The starting design is a 122-residue nanobody (VHH) modelled against a cupin domain-containing protein from an unclassified Streptomyces, possibly one domain of the full protein. All structures, and all gains, losses and neutral effects described here, are computed rather than measured.

Target sequence: MEAYEHHFEPGRGERGWFEHPGEDFLYVLEGEILLEVEGEEPLALRAGQSAHHRGEVPHRCRLGGPDGARTLLVIAGS

Starting nanobody: QVQLQESGGGLVQAGGSLRLSCAKSGRTSKIYAMGWFRQAPGKEREFVAAISSRGGITNYADSVKGRFTILRDKGMNTAYLQMNSLEPEDTAVYYCAATDSRRWSRDKFDFWGQGTQVTVSS

This is the structural model for those sequences.
Amino acid sequence: MEAYEHHFEPGRGERGWFEHPGEDFLYVLEGEILLEVEGEEPLALRAGQSAHHRGEVPHRCRLGGPDGARTLLVIAGS
Amino acid sequence: QVQLQESGGGLVQAGGSLRLSCAKSGRTSKIYAMGWFRQAPGKEREFVAAISSRGGITNYADSVKGRFTILRDKGMNTAYLQMNSLEPEDTAVYYCAATDSRRWSRDKFDFWGQGTQVTVSS
């Protein structure tokens, strides 16, 4: 089990898609995030909200609002 | 117009299980997410769970994590809520909901079912 804190700031460029073994639990610590998973419409998450998705499906996060954001990503299994 | 019909509610003892179903019908634009909400007497309606159109994204209220599982069938016409380890506090009318927004959130759903009663006895 691995856990990562990520920081998102306005004005940063778009990042590429990620994929990896395991299951992802994404929790928004601050701000608003738009979670993109290939084949799905994007989900908006605000502070205190979370989502689960497979790591093997291409995914990425973007800012969902005008301010910065912080997230906790937990990757389990593989 | 989207129509949502819930079924599977009823009376169950604490610790028991129920599976709710929600059937979507009608000629409609794409539905991008389906979810479940609940409302206990005298309380505001609250979010329970949601699932994306292909099932790749799920989201749960903290109070039901590990006990409830949201599922969606392959045909995208039915969503299910598997409720395990039920507690008296889970007693409520459960509503199915759906959205056709291309950007969805658990805070906003556009289409609603009529509700099904779930009662958990102690």

Numbering is sequential along each chain, with no antibody scheme applied. CDR2 gathers around the target's loop residue Glu40, lays Ile57 on target Leu35, Val37 and Leu43, and pairs its backbone with target His52. In CDR3, Trp104 runs along target Glu41 to Ala44, while Arg103 and Asp107 form salt bridges with target Glu32 and Arg46, respectively. This design is the first baseline, the best design so far, from which each mutant is made.

## Mutant 1: Y32M+R106K

With Y32M+R106K, the nanobody is predicted to grip the target far less well. Met32 in CDR1 still rests on target Glu41, and Lys106 in CDR3 on target Gln49, although framework Lys65 loses its hydrogen bond to target Ser50. These small changes do not readily explain the drop.

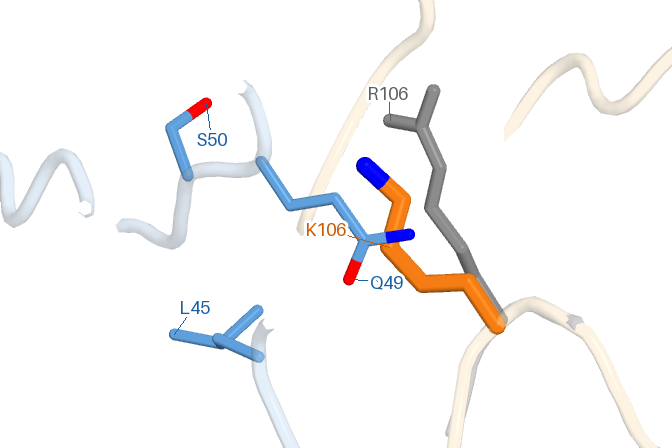
R106K beside target Leu45, Gln49 and Ser50, with the old side chain gray, the new one orange and target residues blue. These views use one predicted model apiece and draw its polar contacts as dashes; some don't hold up in repeat predictions, and the text doesn't count them.

## Mutant 2: N59Y+R102K

N59Y+R102K likely makes a much poorer binder than the baseline. Asn59 in CDR2 only grazes target Leu43 and Ser50, as Arg102 in CDR3 does target Glu41 and Pro42. The mutant cannot be placed reliably, so the cause is unresolved.

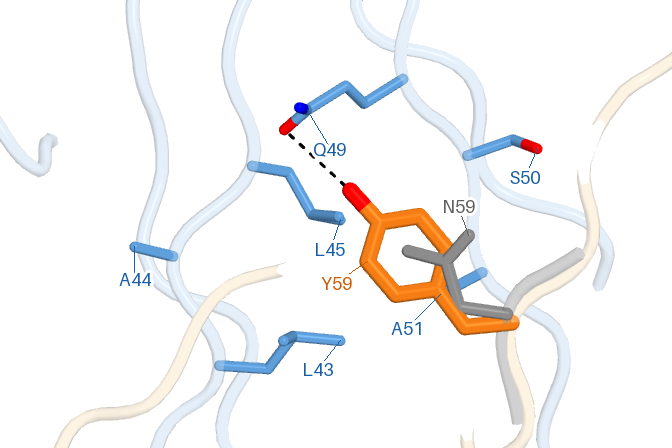
N59Y near target Leu43, Leu45, Ser50 and Ala51.

## Mutant 3: R54P+R106K

The predicted consequence of R54P+R106K is greatly weakened binding, again without a dependable binding mode. Arg54 in CDR2 hydrogen-bonds to the backbone of target Gly39 and, through its own backbone, to Glu40. Proline lacks an amide hydrogen and could disrupt this arrangement, but Lys106, common to two poorer mutants, may also contribute.

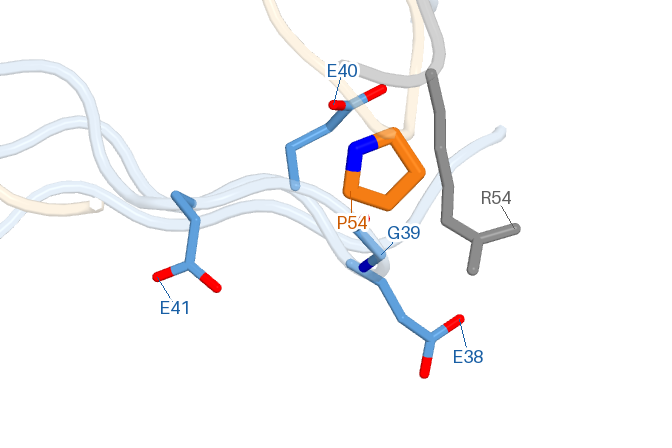
R54P, laid onto the earlier design's pose, with target Glu38 to Glu41.

## Mutant 4: G56L+D110N

G56L+D110N appears favorable to predicted binding, and both mutations enter the baseline. Leu56 in CDR2 keeps glycine's backbone hydrogen bond to target Glu40 and adds packing against target Val37, Glu40 and Val57. Elsewhere, Lys65 reaches target Phe25 and Ile57 leaves target Leu43. CDR3 position 110 has no lasting contact before or after, making the new hydrophobic packing the likelier cause.

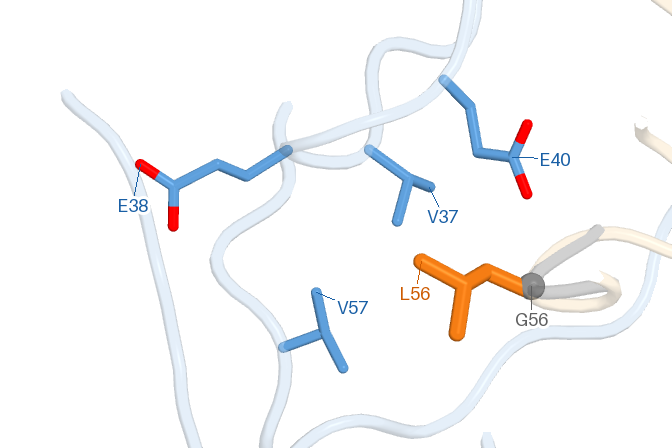
G56L with target Val37, Glu40 and Val57.

## Mutant 5: L56V+N59R

With L56V+N59R, the modelled grip is far worse. The shorter Val56 no longer reaches target Val37. Arg59 extends beyond asparagine's contact with target Ala51 to Leu45, Gln49 and Ser50, but the nanobody shifts, and Ser52 and Ser53 lose interactions with target Glu40. Either mutation could be responsible.

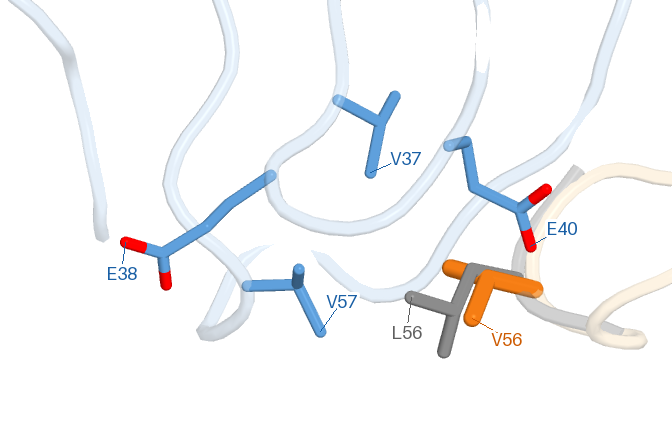
L56V with target Val37, Glu40 and Val57.

## Mutant 6: R103Q+R106T

R103Q+R106T likely yields a poorer binder than the baseline. Gln103 stays against target Leu34 but gives up the salt bridge to Glu32 and the hydrogen bond to the Gly64 backbone. Thr106 replaces packing on target Gln49 with a hydrogen bond. The new bond apparently does not offset the losses, though the two mutations cannot be separated.

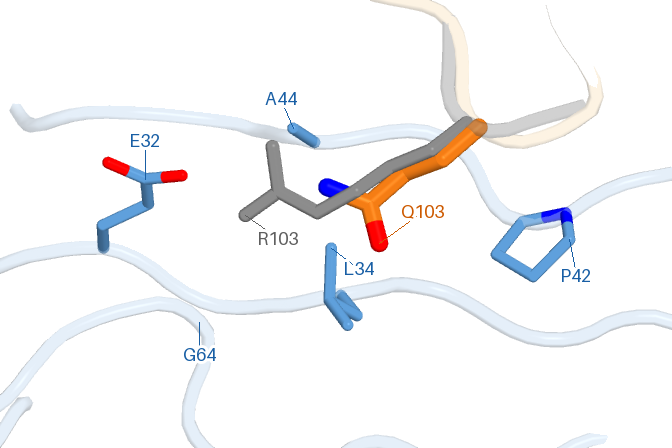
R103Q with target Glu32, Leu34 and Gly64.

## Mutant 7: W104H

The computed consequence of W104H is sharply weakened binding. His104 preserves the backbone pairing with target Pro42 and Ala44 and still touches Leu43, but loses both the packing on target Glu41 and the hydrogen bond to its backbone. The larger indole ring seems necessary to span this stretch.

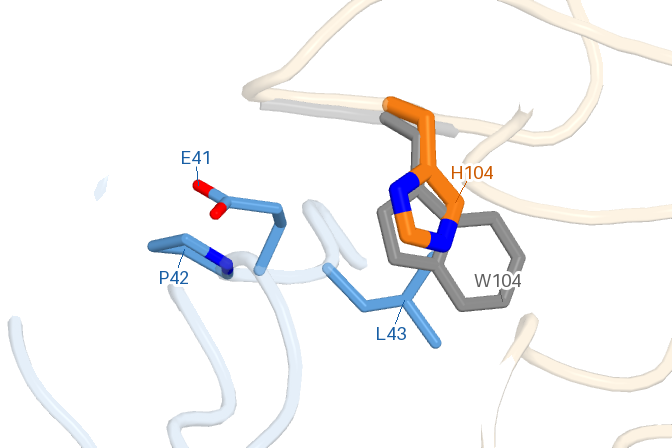
W104H against target Glu41, Pro42 and Leu43.

## Mutant 8: N59K

N59K appears strongly unfavorable to predicted binding. Asn59 rests on target Ala51, whereas Lys59 only brushes target Leu45, Gln49 and Ser50. CDR3 contacts also rearrange, with Arg102 moving from target Glu41 to Leu34 and Ala44. A long, charged side chain probably fits this largely nonpolar spot badly.

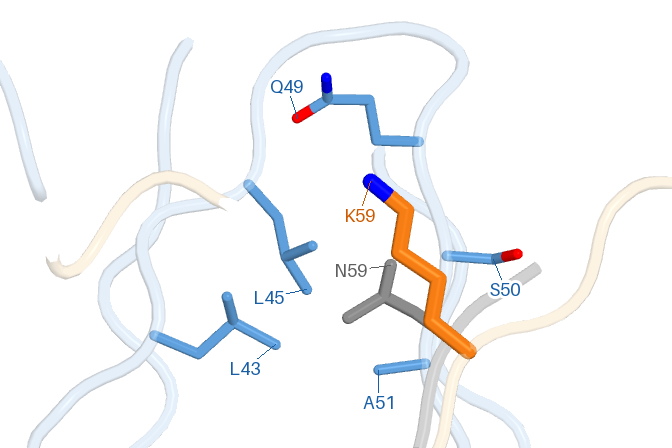
N59K near target Leu45, Gln49, Ser50 and Ala51.

## Mutant 9: L56G

With L56G, the nanobody is expected to hold the target far more weakly. The backbone bond to target Glu40 survives, but packing on target Val37, Glu40 and Val57 disappears, as does Ser53's side-chain bond to Glu40. Because Asn110 remains, this reversion isolates Leu56 and supports it as the source of the gain in mutant 4.

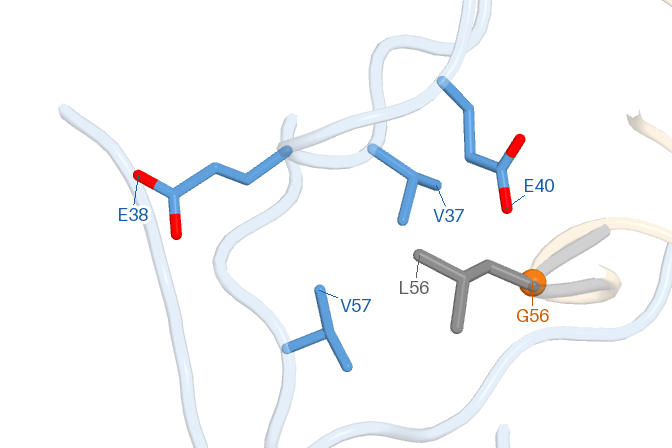
L56G with target Val37, Glu40 and Val57.

## Mutant 10: T58Y+R103L

T58Y+R103L likely makes a better binder, and both mutations are carried forward. Tyr58 in CDR2 retains the backbone pairing with target His52, packs against that residue and hydrogen-bonds to target Glu23. Leu103 abandons target Glu32, Leu34 and Gly64 for a nonpolar contact with Pro42. The salt bridge is thus dispensable here, although this mutant alone cannot assign the gain.

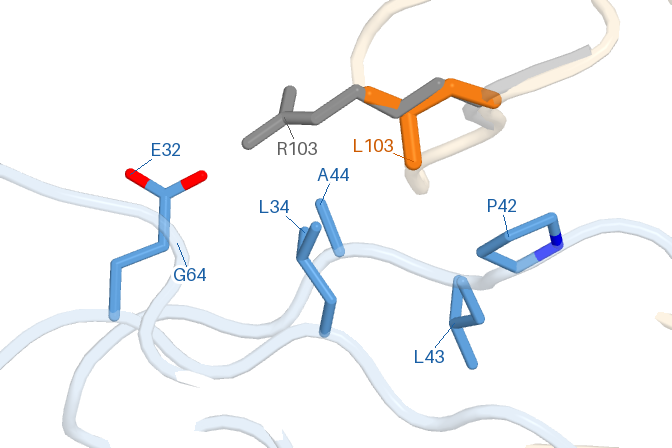
R103L with target Glu32, Leu34, Pro42 and Gly64.

## Mutant 11: S105E

The predicted consequence of S105E is much weaker binding. Ser105 in CDR3 sits against target Ala44, while Glu105 forms a salt bridge with target Arg46 and a hydrogen bond with Gln49. Meanwhile, Arg102 loses its packing on target Glu41, Leu103 leaves Pro42, and Lys65 loses its bond to Ser50. The attractive new charge pair may come at the cost of CDR3's overall fit.

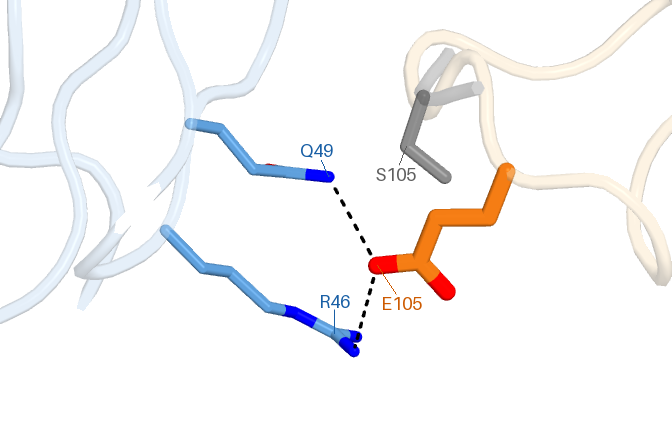
S105E with target Arg46 and Gln49, the old binder laid onto the new pose.

## Mutant 12: L103Y+S105T

L103Y+S105T appears highly unfavorable to modelled binding. Tyr103 lies on target Ala44 instead of Pro42, and Thr105 leaves Ala44 to skim target Leu45 and Gln49. Across the interface, Leu56 loses target Val57 and Tyr60 loses target His52. Added bulk in CDR3 may unseat the nanobody, but neither mutation is isolated.

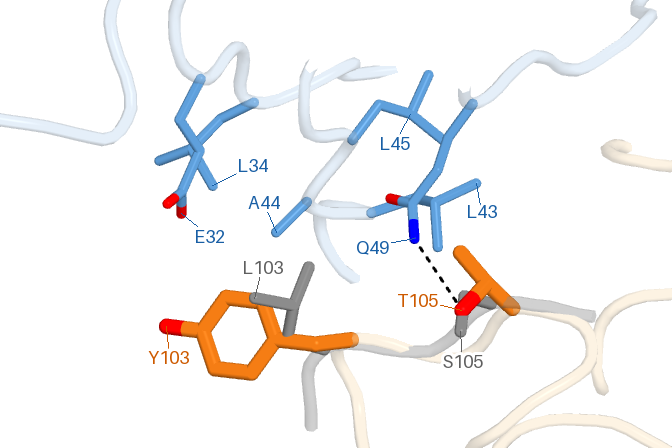
L103Y+S105T near target Leu34, Ala44, Leu45 and Gln49, the old binder laid onto the new pose.

## Mutant 13: I57V

With I57V, the predicted grip is about the same, and the baseline keeps isoleucine. Val57 in the nanobody maintains contact with target Val37 but not with Leu35 or Glu40. A slightly smaller hydrophobic side chain seems sufficient.

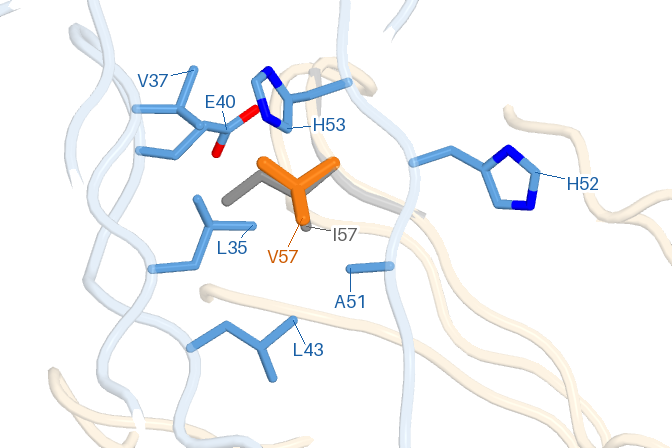
I57V with target Leu35, Val37 and Glu40.

## Mutant 14: I57K

I57K likely gives a far poorer binder, for which no trustworthy placement emerges. Ile57 lies against target Leu35, Val37 and Glu40. Burying a charge on this mostly hydrophobic patch is presumably costly, despite the nearby glutamate.

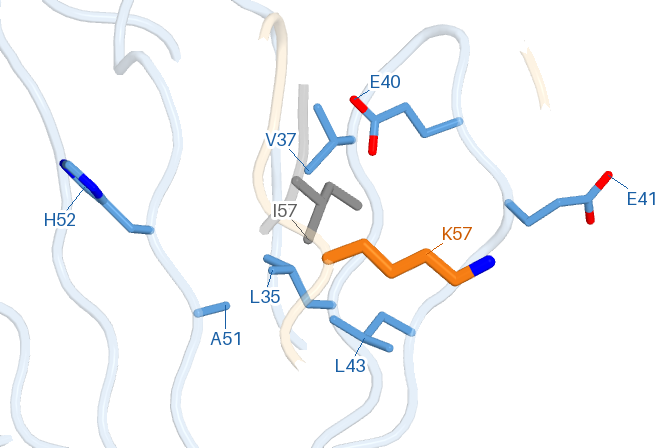
I57K near target Leu35, Val37, Glu40 and Leu43.

## Mutant 15: N59L

The computed consequence of N59L is strengthened binding, and Leu59 joins the baseline. It gives up asparagine's hydrogen bond to the backbone of target Ser50, keeps contact with Ala51 and adds Leu43. Asp107 also gains a hydrogen bond to target Gln49. Given the poorer lysine, arginine and tyrosine mutants, this site seems to prefer a medium-sized aliphatic residue, though only lysine and leucine were tested alone.

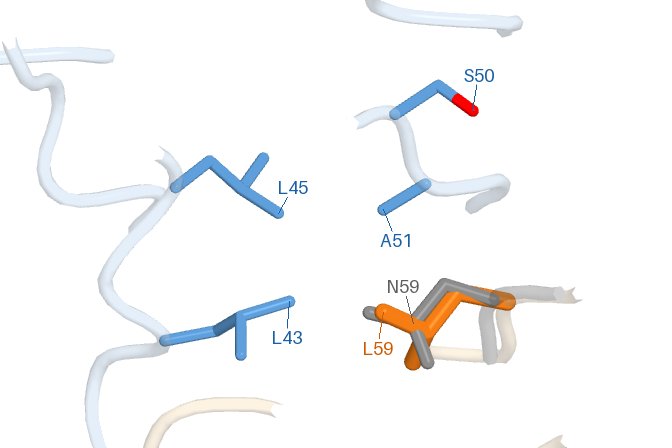
N59L with target Leu43, Ser50 and Ala51.

## Mutant 16: S53Q+D107L

S53Q+D107L appears very unfavorable to predicted binding. Gln53 loses serine's hydrogen bond to target Glu40, and Leu107 makes no stable contact where aspartate engaged target Arg46 and Gln49. Leu56 and Leu59 also lose some packing. Both mutations remove polar anchors, so either or both may account for the decline.

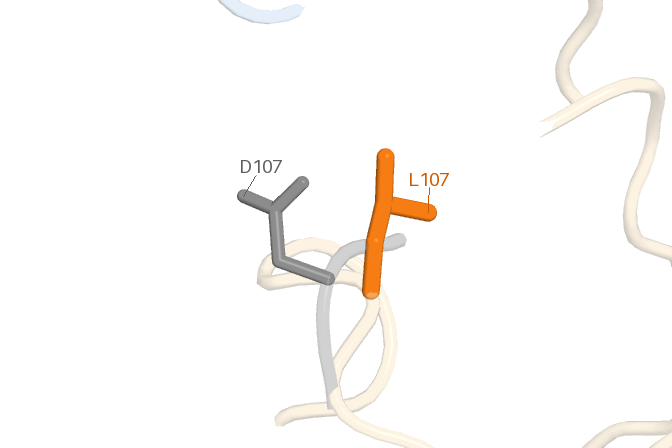
D107L, with the old binder laid onto the new pose and no target residue close enough to be drawn.

## Mutant 17: Y58T

With Y58T, the nanobody is expected to grip about as well as the baseline, which stays unchanged. Thr58 loses the side-chain contacts with target Glu23 and His52 but keeps the backbone pairing with His52. The aromatic ring therefore seems optional, which points to Leu103 as the main contributor in mutant 10, although Leu59 has since changed the background.

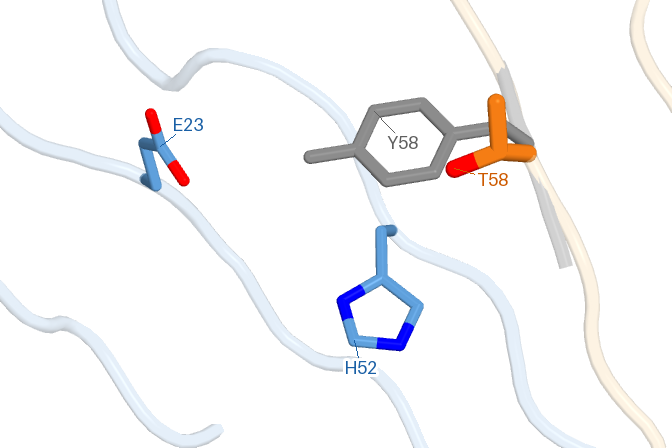
Y58T with target Glu23 and His52.

## Final design and target preferences

The best design carries G56L+T58Y+N59L+R103L+D110N. It is predicted to bind far better than the starting nanobody, with a confidently modelled interface.

Final nanobody: QVQLQESGGGLVQAGGSLRLSCAKSGRTSKIYAMGWFRQAPGKEREFVAAISSRGLIYLYADSVKGRFTILRDKGMNTAYLQMNSLEPEDTAVYYCAATDSRLWSRDKFNFWGQGTQVTVSS

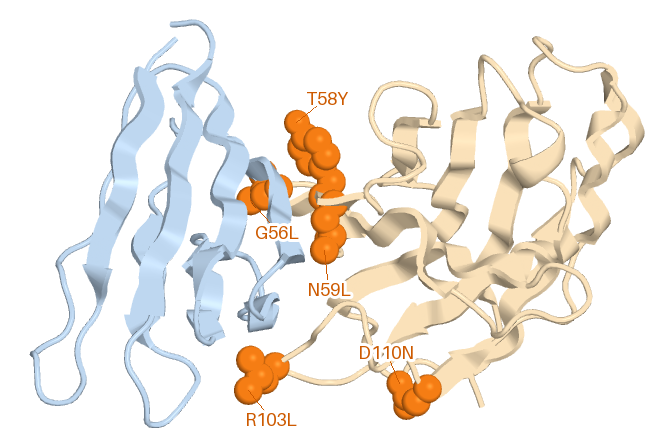
The final complex, with the target pale blue, the nanobody pale orange and side chains that differ from the start as orange spheres.

The predictions favor an aliphatic CDR2 surface over the target's Leu35, Val37, Leu43, Ala51 and Val57: leucine at nanobody position 56, isoleucine or valine at 57, and leucine at 59. Position 58 pairs with target His52 through its backbone and accepts tyrosine or threonine. In CDR3, they favor tryptophan at 104 along target Glu41 to Ala44, probably leucine at 103 against target Pro42, and a small serine at 105.

The hydrogen bonds from nanobody residues 52 to 56 around target Glu40, and Asp107's salt bridge to target Arg46, appear worth preserving, although the evidence comes mainly from double mutants. The predictions disfavor lysine at 57 or 59, glycine at 56, histidine at 104, and glutamate at 105, even though that glutamate adds a salt bridge.